# Substitutions in an antibody Fv against a DUF6966 domain-containing protein

The target was a DUF6966 domain-containing protein from Alteromonadales, or possibly one domain of it.

Target sequence, whose residues carry no prefix: MFDDMLSEMIELLKKSGNEHWTNWFQIAYDFNQSGKASESYRKVLGAYGGMGSFNDVFWNLPETEFARLEYLKGEIWNYAKANV

Starting Fv, with heavy (H:) and light (L:) chains each numbered sequentially: VH: DVQLQESGPSLVKPSQTLSLTCSVTGDSKSGNSWSWIRKFPGNRLEYMGYVFKSGYTNYNPSLKSRISITRDTSKNQYYLDLNSVTTEDTATYYCANYNLEYWGQGTLVTVSA VL: DIVLTQSPATLSVTPGNSVSLSCRASQSVGKHLHWYQQKSHESPRLLIKFASKRVSGIPSRFSGSGSGTDFTLSINSVETEDFGMYFCQQSYDDHDTFGGGTKLEIK

Predicted starting complex, target first:
Amino acid sequence: MFDDMLSEMIELLKKSGNEHWTNWFQIAYDFNQSGKASESYRKVLGAYGGMGSFNDVFWNLPETEFARLEYLKGEIWNYAKANV
Amino acid sequence: DVQLQESGPSLVKPSQTLSLTCSVTGDSKSGNSWSWIRKFPGNRLEYMGYVFKSGYTNYNPSLKSRISITRDTSKNQYYLDLNSVTTEDTATYYCANYNLEYWGQGTLVTVSA
Amino acid sequence: DIVLTQSPATLSVTPGNSVSLSCRASQSVGKHLHWYQQKSHESPRLLIKFASKRVSGIPSRFSGSGSGTDFTLSINSVETEDFGMYFCQQSYDDHDTFGGGTKLEIK
């Protein structure tokens, strides 16, 4: 569930060409796959705060994929926040 | 590395449903999203659509009334169903990951009476 | 749909020489253009993503350039294993499209 959402968002980030956030969430995914769930949740949550955060980015994606990425962004945050 | 293999019938009659399977093996570090693409005689490529492991789909508008892409996550298999085929659906069908980095070998499907 | 027009349709070259393949989009696709190679009886192979970013494992003789509507794939010092079809693909809008291809063949 969480790992699937994270993987899907990473694929959309790759299509957008945003290397910074692609790499950020790849690290979170790698933590999750290594059984380090708390580290994964904390890495995810670290993206959503401060100036220039993940929340402030405009994605170079077609409208449908842009909407899908925004949906996953919210769901991933909710899950990480609830389980950290 | 991820490996993709298409399978299914090589001959389908007009008006029937074309059904293909994509079997996925290996490391999934490229994500959980899979696409179908077809190559017509004459080398024209057409993107058909994709499915995420979650079941989320997006289809080529020209196919949306006929196409279904589904998955069985327990088997790491992804399926293409194309309804009401005609001879114009004769093509080599490929599965690939969402970002089209890894492609299957391709399978030729001929639609003929 | 965004139409990608590739030229020339066929390009004959002697190994060791350099070539450039053209892809023109019917409207701007920014940098969201990608290049594939497909040899006979093989599946497509991604070479260049986002106009100019060579994929890991692709020889350095392959390079890409352009943005907007005009894109070029360059192959410096063509080798015999380079012969085959080359396709461009755009990922700018909701409906990905491919160019019609350029066949690279031995002169």

All structures and effects on binding described here were computed, and none was measured in an experiment.

## Step 1: H:Y50F

H:Y50F ranked about level with the starting design, which remained the running best. In CDR-H2, H:Tyr50 had formed a hydrogen bond to target Glu65. Phenylalanine, lacking the hydroxyl, simply rested against that glutamate, while H:Asn58 gained a hydrogen bond to target Thr64. The new contacts may have offset the lost bond.

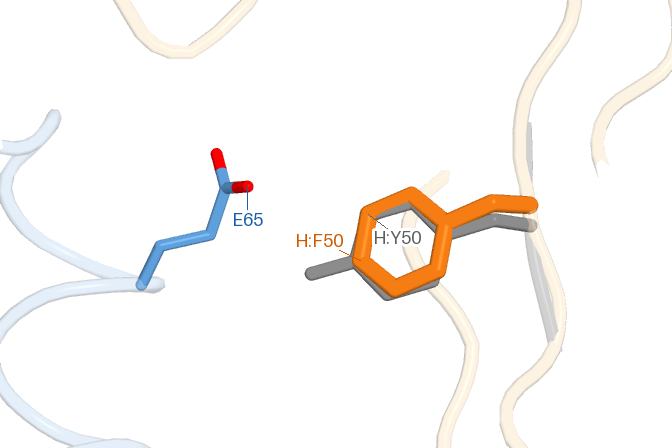
H:Y50F beside target Glu65, with the old side chain in gray, the new one in orange and the target in blue. Only one of the repeated predictions is pictured each time, with dashes for its possible hydrogen bonds; the discussion ignores those that don't recur across predictions.

## Step 2: H:S33G

H:S33G brought a large predicted gain and was carried forward in the running best. In CDR-H1, H:Ser33 had only grazed target Glu11, and the glycine made no lasting contact of its own. Elsewhere, H:Asn32 settled against target Glu8 and H:Asn99 against Lys15. H:Lys53 lost its packing and salt bridge with target Asp4, and L:Asp94 lost a hydrogen bond to the backbone of Glu63.

Glycine takes up little room and allows backbone conformations that other residues disfavor, so it probably let the loop fit the target helix more closely.

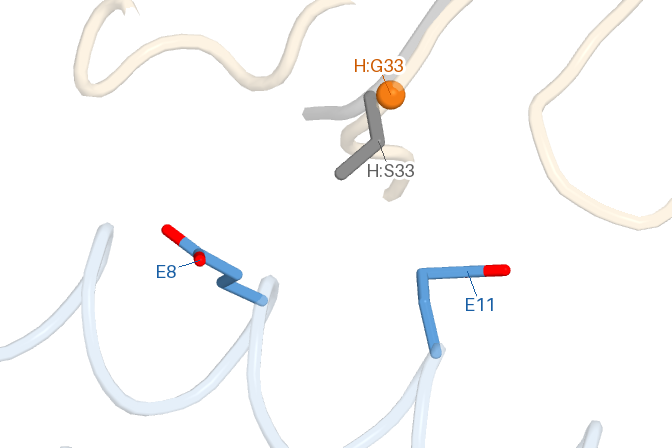
H:S33G with target Glu8 and Glu11.

## Step 3: H:G31I

With H:G31I, the design ranked far lower than the running best. Neither glycine nor isoleucine at this CDR-H1 position made a persistent contact with the target, so the contacts did not explain the result. One possibility was that a bulky, beta-branched residue distorted the loop.

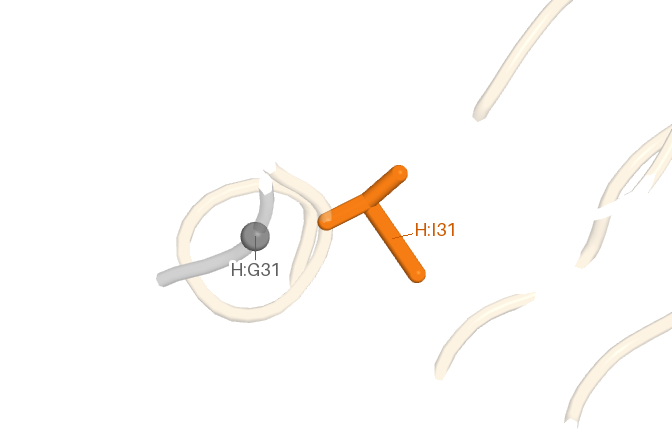
H:G31I, with no target residue near enough to be drawn.

## Step 4: H:Y98F

H:Y98F was predicted to impair binding and was not kept. In CDR-H3, H:Tyr98 had lain against target Glu11, Leu12 and Lys15 and formed a hydrogen bond to Glu65. Phenylalanine preserved the packing but lost the bond, suggesting that the hydroxyl itself was useful. Removing a bond to the same glutamate had been tolerated at H:50, so sharing a partner did not appear to make hydrogen bonds equally dispensable.

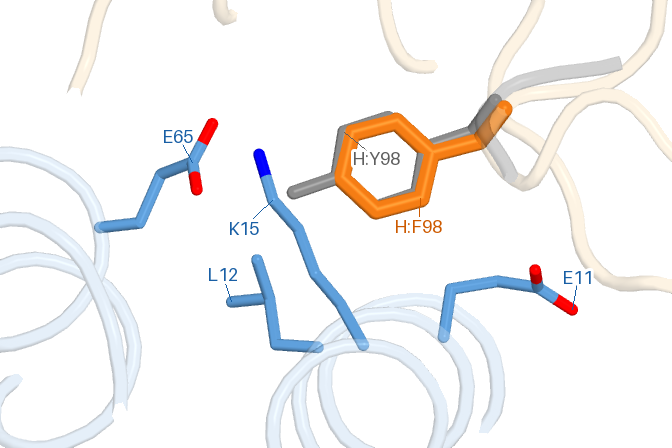
H:Y98F among target Glu11, Leu12, Lys15 and Glu65.

## Step 5: H:Y50R

A large predicted loss followed H:Y50R. In the running best, H:Tyr50 both touched target Glu65 and formed a hydrogen bond to it. Arginine might have seemed a natural partner for a glutamate, but the variant could not be placed reliably on the target. Since phenylalanine had been tolerated in the starting design, the site probably suited an aromatic ring better than a long, charged side chain.

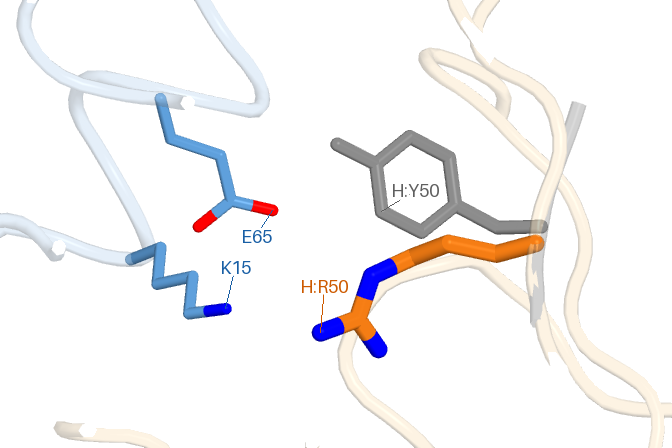
H:Y50R laid onto the earlier design's pose, with target Lys15 and Glu65.

## Step 6: H:N32Q

The H:N32Q variant ranked far lower. In CDR-H1, H:Asn32 had made hydrogen bonds to target Ser7 and the backbone of Asp4 while nestling against Ser7 and Glu8. Glutamine retained only the packing against Ser7, and H:Asn99 lost its contact with target Lys15. The amide was still present, but the extra methylene probably carried it out of register with its partners.

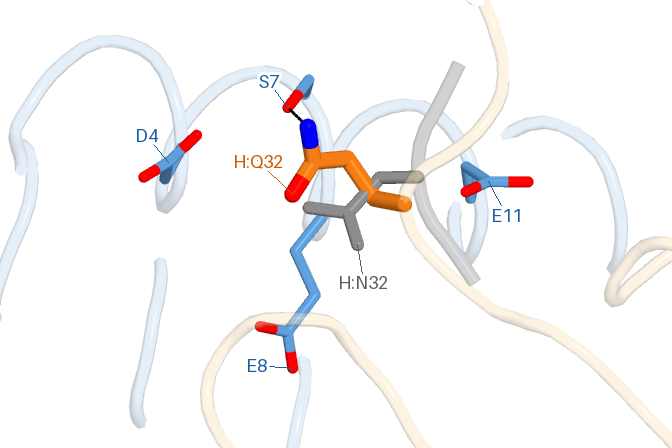
H:N32Q near target Asp4, Ser7, Glu8 and Glu11.

## Step 7: H:F52Y

H:F52Y was predicted to impair binding severely. The ring of H:Phe52, in CDR-H2, had sat against target Glu8 and Leu12, whereas the tyrosine variant had no dependable modelled position from which to read contacts. The added hydroxyl may have lacked either room or a polar partner beside the leucine.

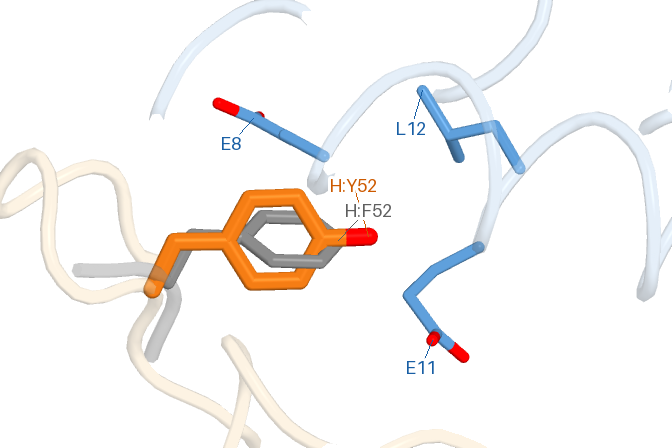
H:F52Y with target Glu8, Glu11 and Leu12.

## Step 8: H:Y98L

H:Y98L produced a large predicted loss. H:Tyr98 had spanned target Glu11, Leu12 and Lys15 and reached Glu65 with its hydroxyl, but with leucine the arrangement of the complex became uncertain. Taken with the milder loss for phenylalanine, this suggested that the ring and the hydroxyl both contributed, and that hydrophobicity alone was not enough.

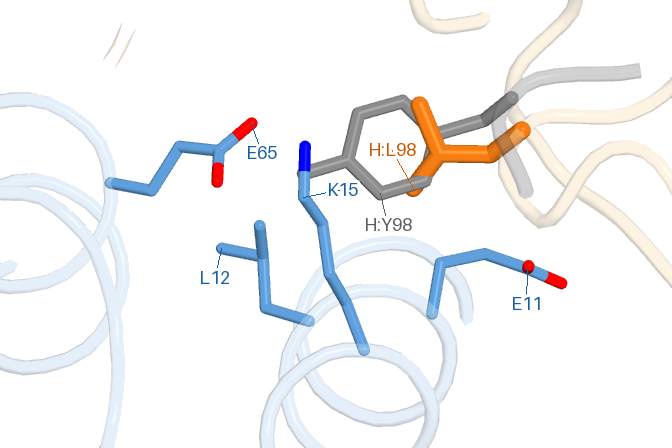
H:Y98L with target Glu11, Leu12, Lys15 and Glu65.

## Step 9: H:N99L

H:N99L was predicted to improve binding and joined H:S33G in the running best. In CDR-H3, H:Asn99 had formed hydrogen bonds to the side chain and backbone of target Glu11 and had touched Lys15. Leucine gave up those bonds and lay against both Lys14 and Lys15. H:Asn32 also gained packing against target Glu11, while H:Tyr98 drew away from Leu12.

Lysine carries its charge at the end of a hydrocarbon stem, and these stems probably offered leucine a nonpolar surface. The lost hydrogen bonds may have been worth little, since polar groups must give up bonds to water in order to pair.

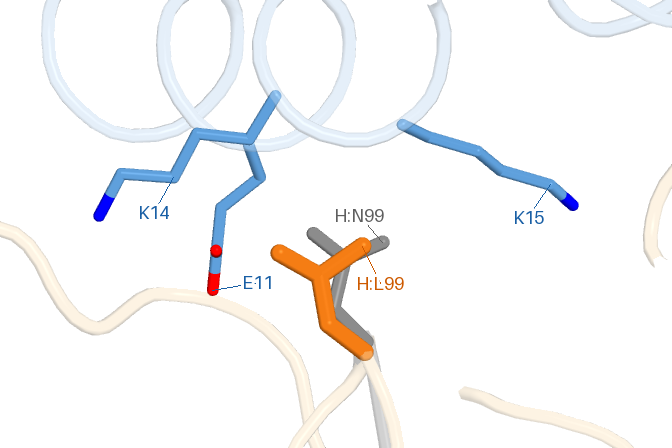
H:N99L beside target Glu11, Lys14 and Lys15.

## Step 10: H:N32S

Against the new running best, H:N32S ranked far lower. Serine still touched target Ser7 and Glu11, and its backbone kept a hydrogen bond to Glu11. It lost the asparagine's bonds to Ser7 and the Asp4 backbone, along with the contact with Glu8. Where glutamine had seemed too long, serine was probably too short to bridge these partners.

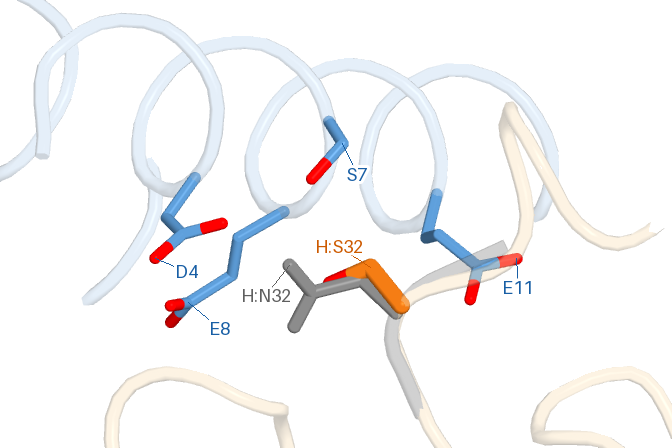
H:N32S with target Asp4, Ser7, Glu8 and Glu11.

## Step 11: H:G33K

The outcome of H:G33K was a large predicted loss. By this stage the backbone of H:Gly33 formed a hydrogen bond to target Glu11. Lysine offered a charge complementary to the nearby glutamates, yet no trustworthy binding geometry emerged. Both serine and lysine ranked well below glycine, as would be expected if the loop needed a close approach or an unusual backbone conformation here.

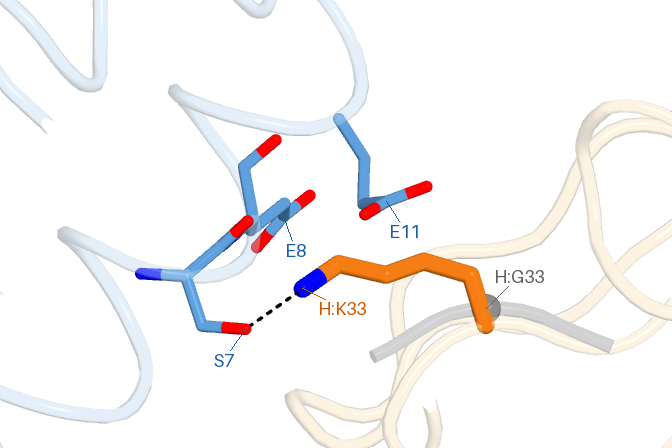
H:G33K near target Ser7, Glu8 and Glu11.

## Step 12: H:N32D

H:N32D was predicted to impair binding greatly. Aspartate kept the hydrogen bonds to target Ser7 and Glu11 and added one to the backbone of Glu8. However, it lost the bond to the Asp4 backbone and the packing against Glu11, and it set a negative charge near that of Glu8.

Aspartate matches asparagine in size, but its charged side chain cannot donate a hydrogen bond. Every replacement tried at H:32 lost the Asp4 bond, which pointed to a need for a precisely placed donor, with repulsion a likely extra cost here.

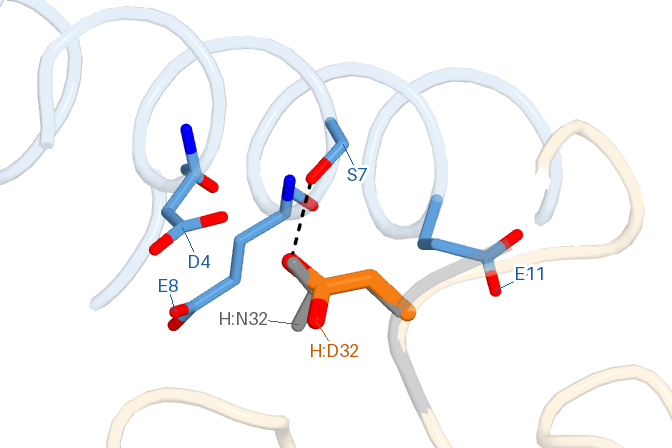
H:N32D among target Asp4, Ser7, Glu8 and Glu11.

## Step 13: H:F52S

The design carrying H:F52S ranked far lower. H:Phe52 had covered target Glu8, Glu11 and Leu12 in the running best, and the serine variant could not be positioned with confidence. A small polar residue presumably left the leucine and the glutamate stems uncovered. Together with the tyrosine result, this suggested a snug, nonpolar site.

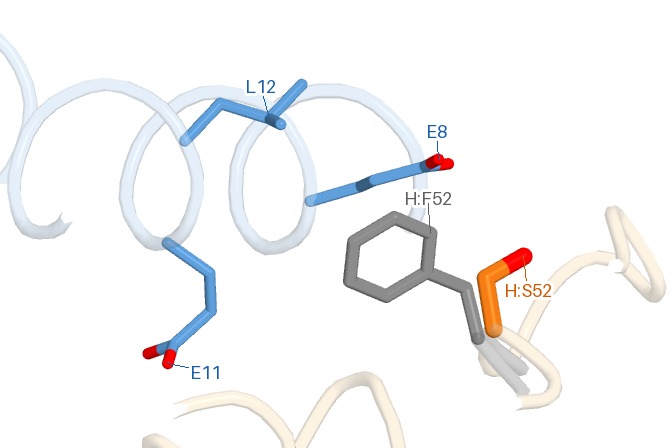
H:F52S beside target Glu8, Glu11 and Leu12.

## Step 14: H:Y56D

H:Y56D gave a predicted loss. In CDR-H2, H:Tyr56 had leaned against target Arg68. Aspartate touched both Arg68 and Glu8, forming a salt bridge with the former but bringing like charges together at the latter. H:Lys53 recovered its packing and salt bridge with target Asp4, and H:Tyr98 its contact with Leu12. Meanwhile, H:Asn32 lost its packing against target Glu8 and Glu11 and its backbone bond to Glu11. Repulsion and the loosened CDR-H1 may have outweighed the added salt bridges.

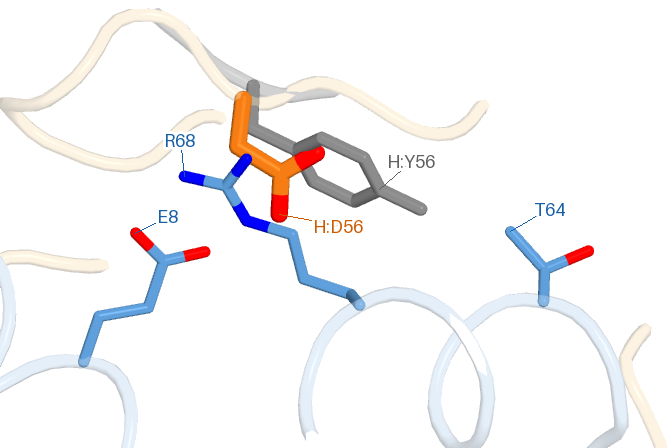
H:Y56D with target Glu8, Thr64 and Arg68.

## Step 15: H:S30G

H:S30G left predicted binding essentially unchanged, and the running best kept its serine. In CDR-H1, H:Ser30 had contacted target Ile10 and Tyr29 and formed a hydrogen bond to Gln26. Glycine merely brushed Ser7 and Tyr29, so the serine's contacts apparently added little on balance.

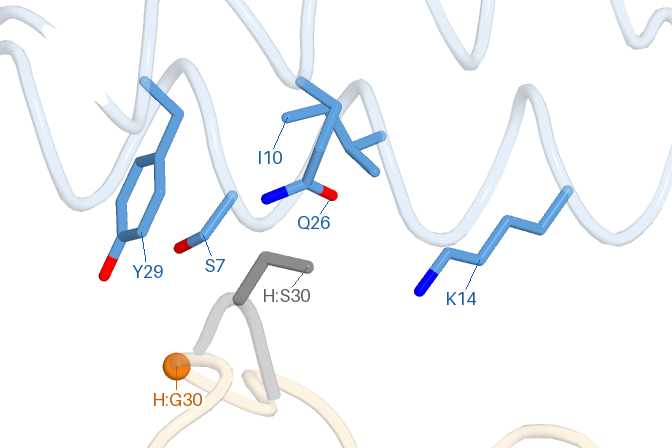
H:S30G with target Ser7, Ile10, Lys14, Gln26 and Tyr29.

## Step 16: H:K29R

H:K29R ranked about the same as the running best and was not adopted. H:Lys29, also in CDR-H1, had used its backbone to form a hydrogen bond to target Tyr29. Arginine instead lay against Gln26 and made a salt bridge with Asp30. The exchange may have been an even one, as salt bridges often yield little when water can reach them.

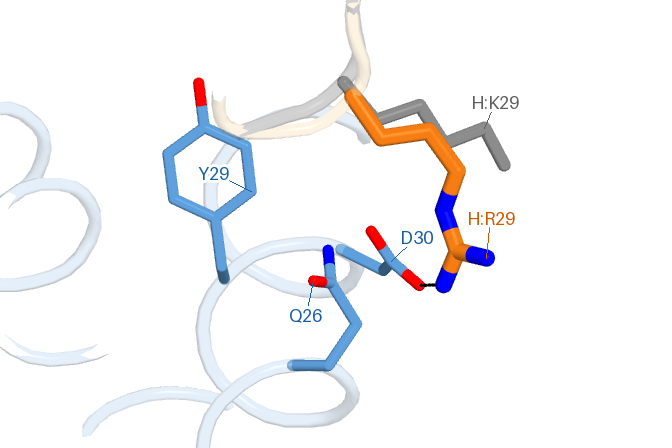
H:K29R near target Gln26, Tyr29 and Asp30.

## Step 17: H:Y56R

H:Y56R was predicted to impair binding and was set aside. Like the tyrosine, arginine touched target Arg68, but it brought a like charge there while forming a salt bridge with Glu8. H:Ser54 lost its hydrogen bond to target Glu8, and H:Phe52 its contacts with Glu11 and Leu12, although H:Tyr98 regained Leu12.

This mirrored the aspartate result, as either charge attracted one member of the target's Glu8 and Arg68 pair and repelled the other. Neutral tyrosine probably avoided that conflict.

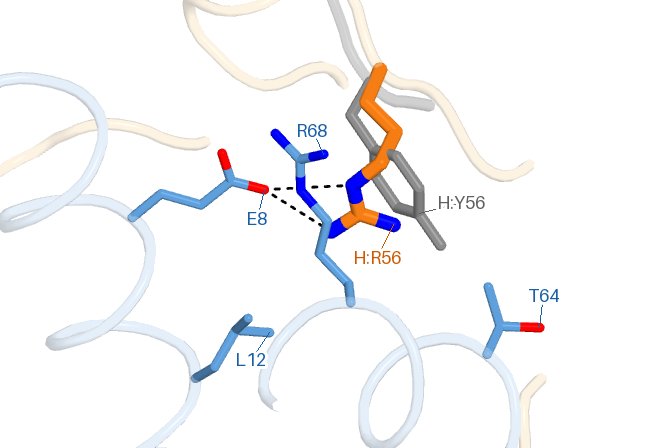
H:Y56R with target Glu8, Leu12, Thr64 and Arg68.

## The resulting design and what the predictions favored

The best design overall carried H:S33G/N99L. It ranked far higher than the start, and its interface was predicted with confidence.

Final sequence: VH: DVQLQESGPSLVKPSQTLSLTCSVTGDSKSGNGWSWIRKFPGNRLEYMGYVFKSGYTNYNPSLKSRISITRDTSKNQYYLDLNSVTTEDTATYYCANYLLEYWGQGTLVTVSA VL: DIVLTQSPATLSVTPGNSVSLSCRASQSVGKHLHWYQQKSHESPRLLIKFASKRVSGIPSRFSGSGSGTDFTLSINSVETEDFGMYFCQQSYDDHDTFGGGTKLEIK

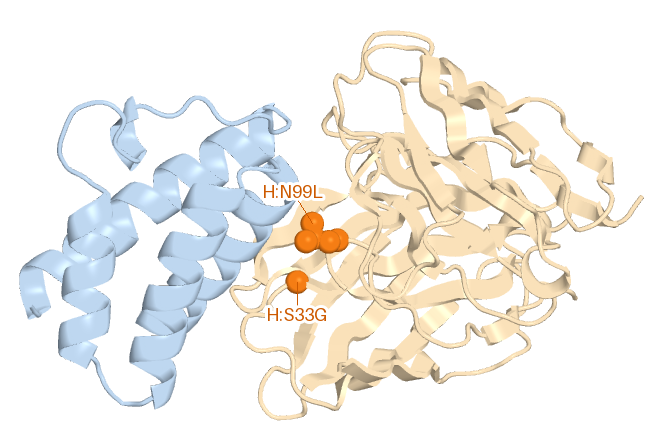
The whole final complex, with the target in pale blue, the binder in pale orange and the H:S33G/N99L substitutions as orange spheres.

Along the target helix from Asp4 to Lys15, the predictions favored a close fit. This meant glycine at H:31 and H:33, apparently for loop shape, and asparagine at H:32 to reach Ser7 and the Asp4 backbone. It also meant phenylalanine at H:52 over Leu12, tyrosine at H:98 bridging to Glu65, and leucine at H:99 against Lys14 and Lys15. Neutral aromatic residues were favored at H:50 and H:56, facing target Glu65 and Arg68, while H:29 and H:30 tolerated the substitutions tried.

The light chain was never varied, so its preferences remained untested. In the model, L:His32 and L:Phe50 lay around target Ser16, L:Asp94 engaged Thr64, and L:Lys53 and L:Asp96 formed salt bridges with Glu19 and Lys15, respectively.

The predictions disfavored bulk at the CDR-H1 glycines, a change of length or charge at H:32, a hydroxyl at H:52, and loss of the ring or hydroxyl at H:98. Although this target surface was rich in charged residues, new charges at H:32, H:33, H:50 and H:56 all ranked lower than the neutral residues they replaced.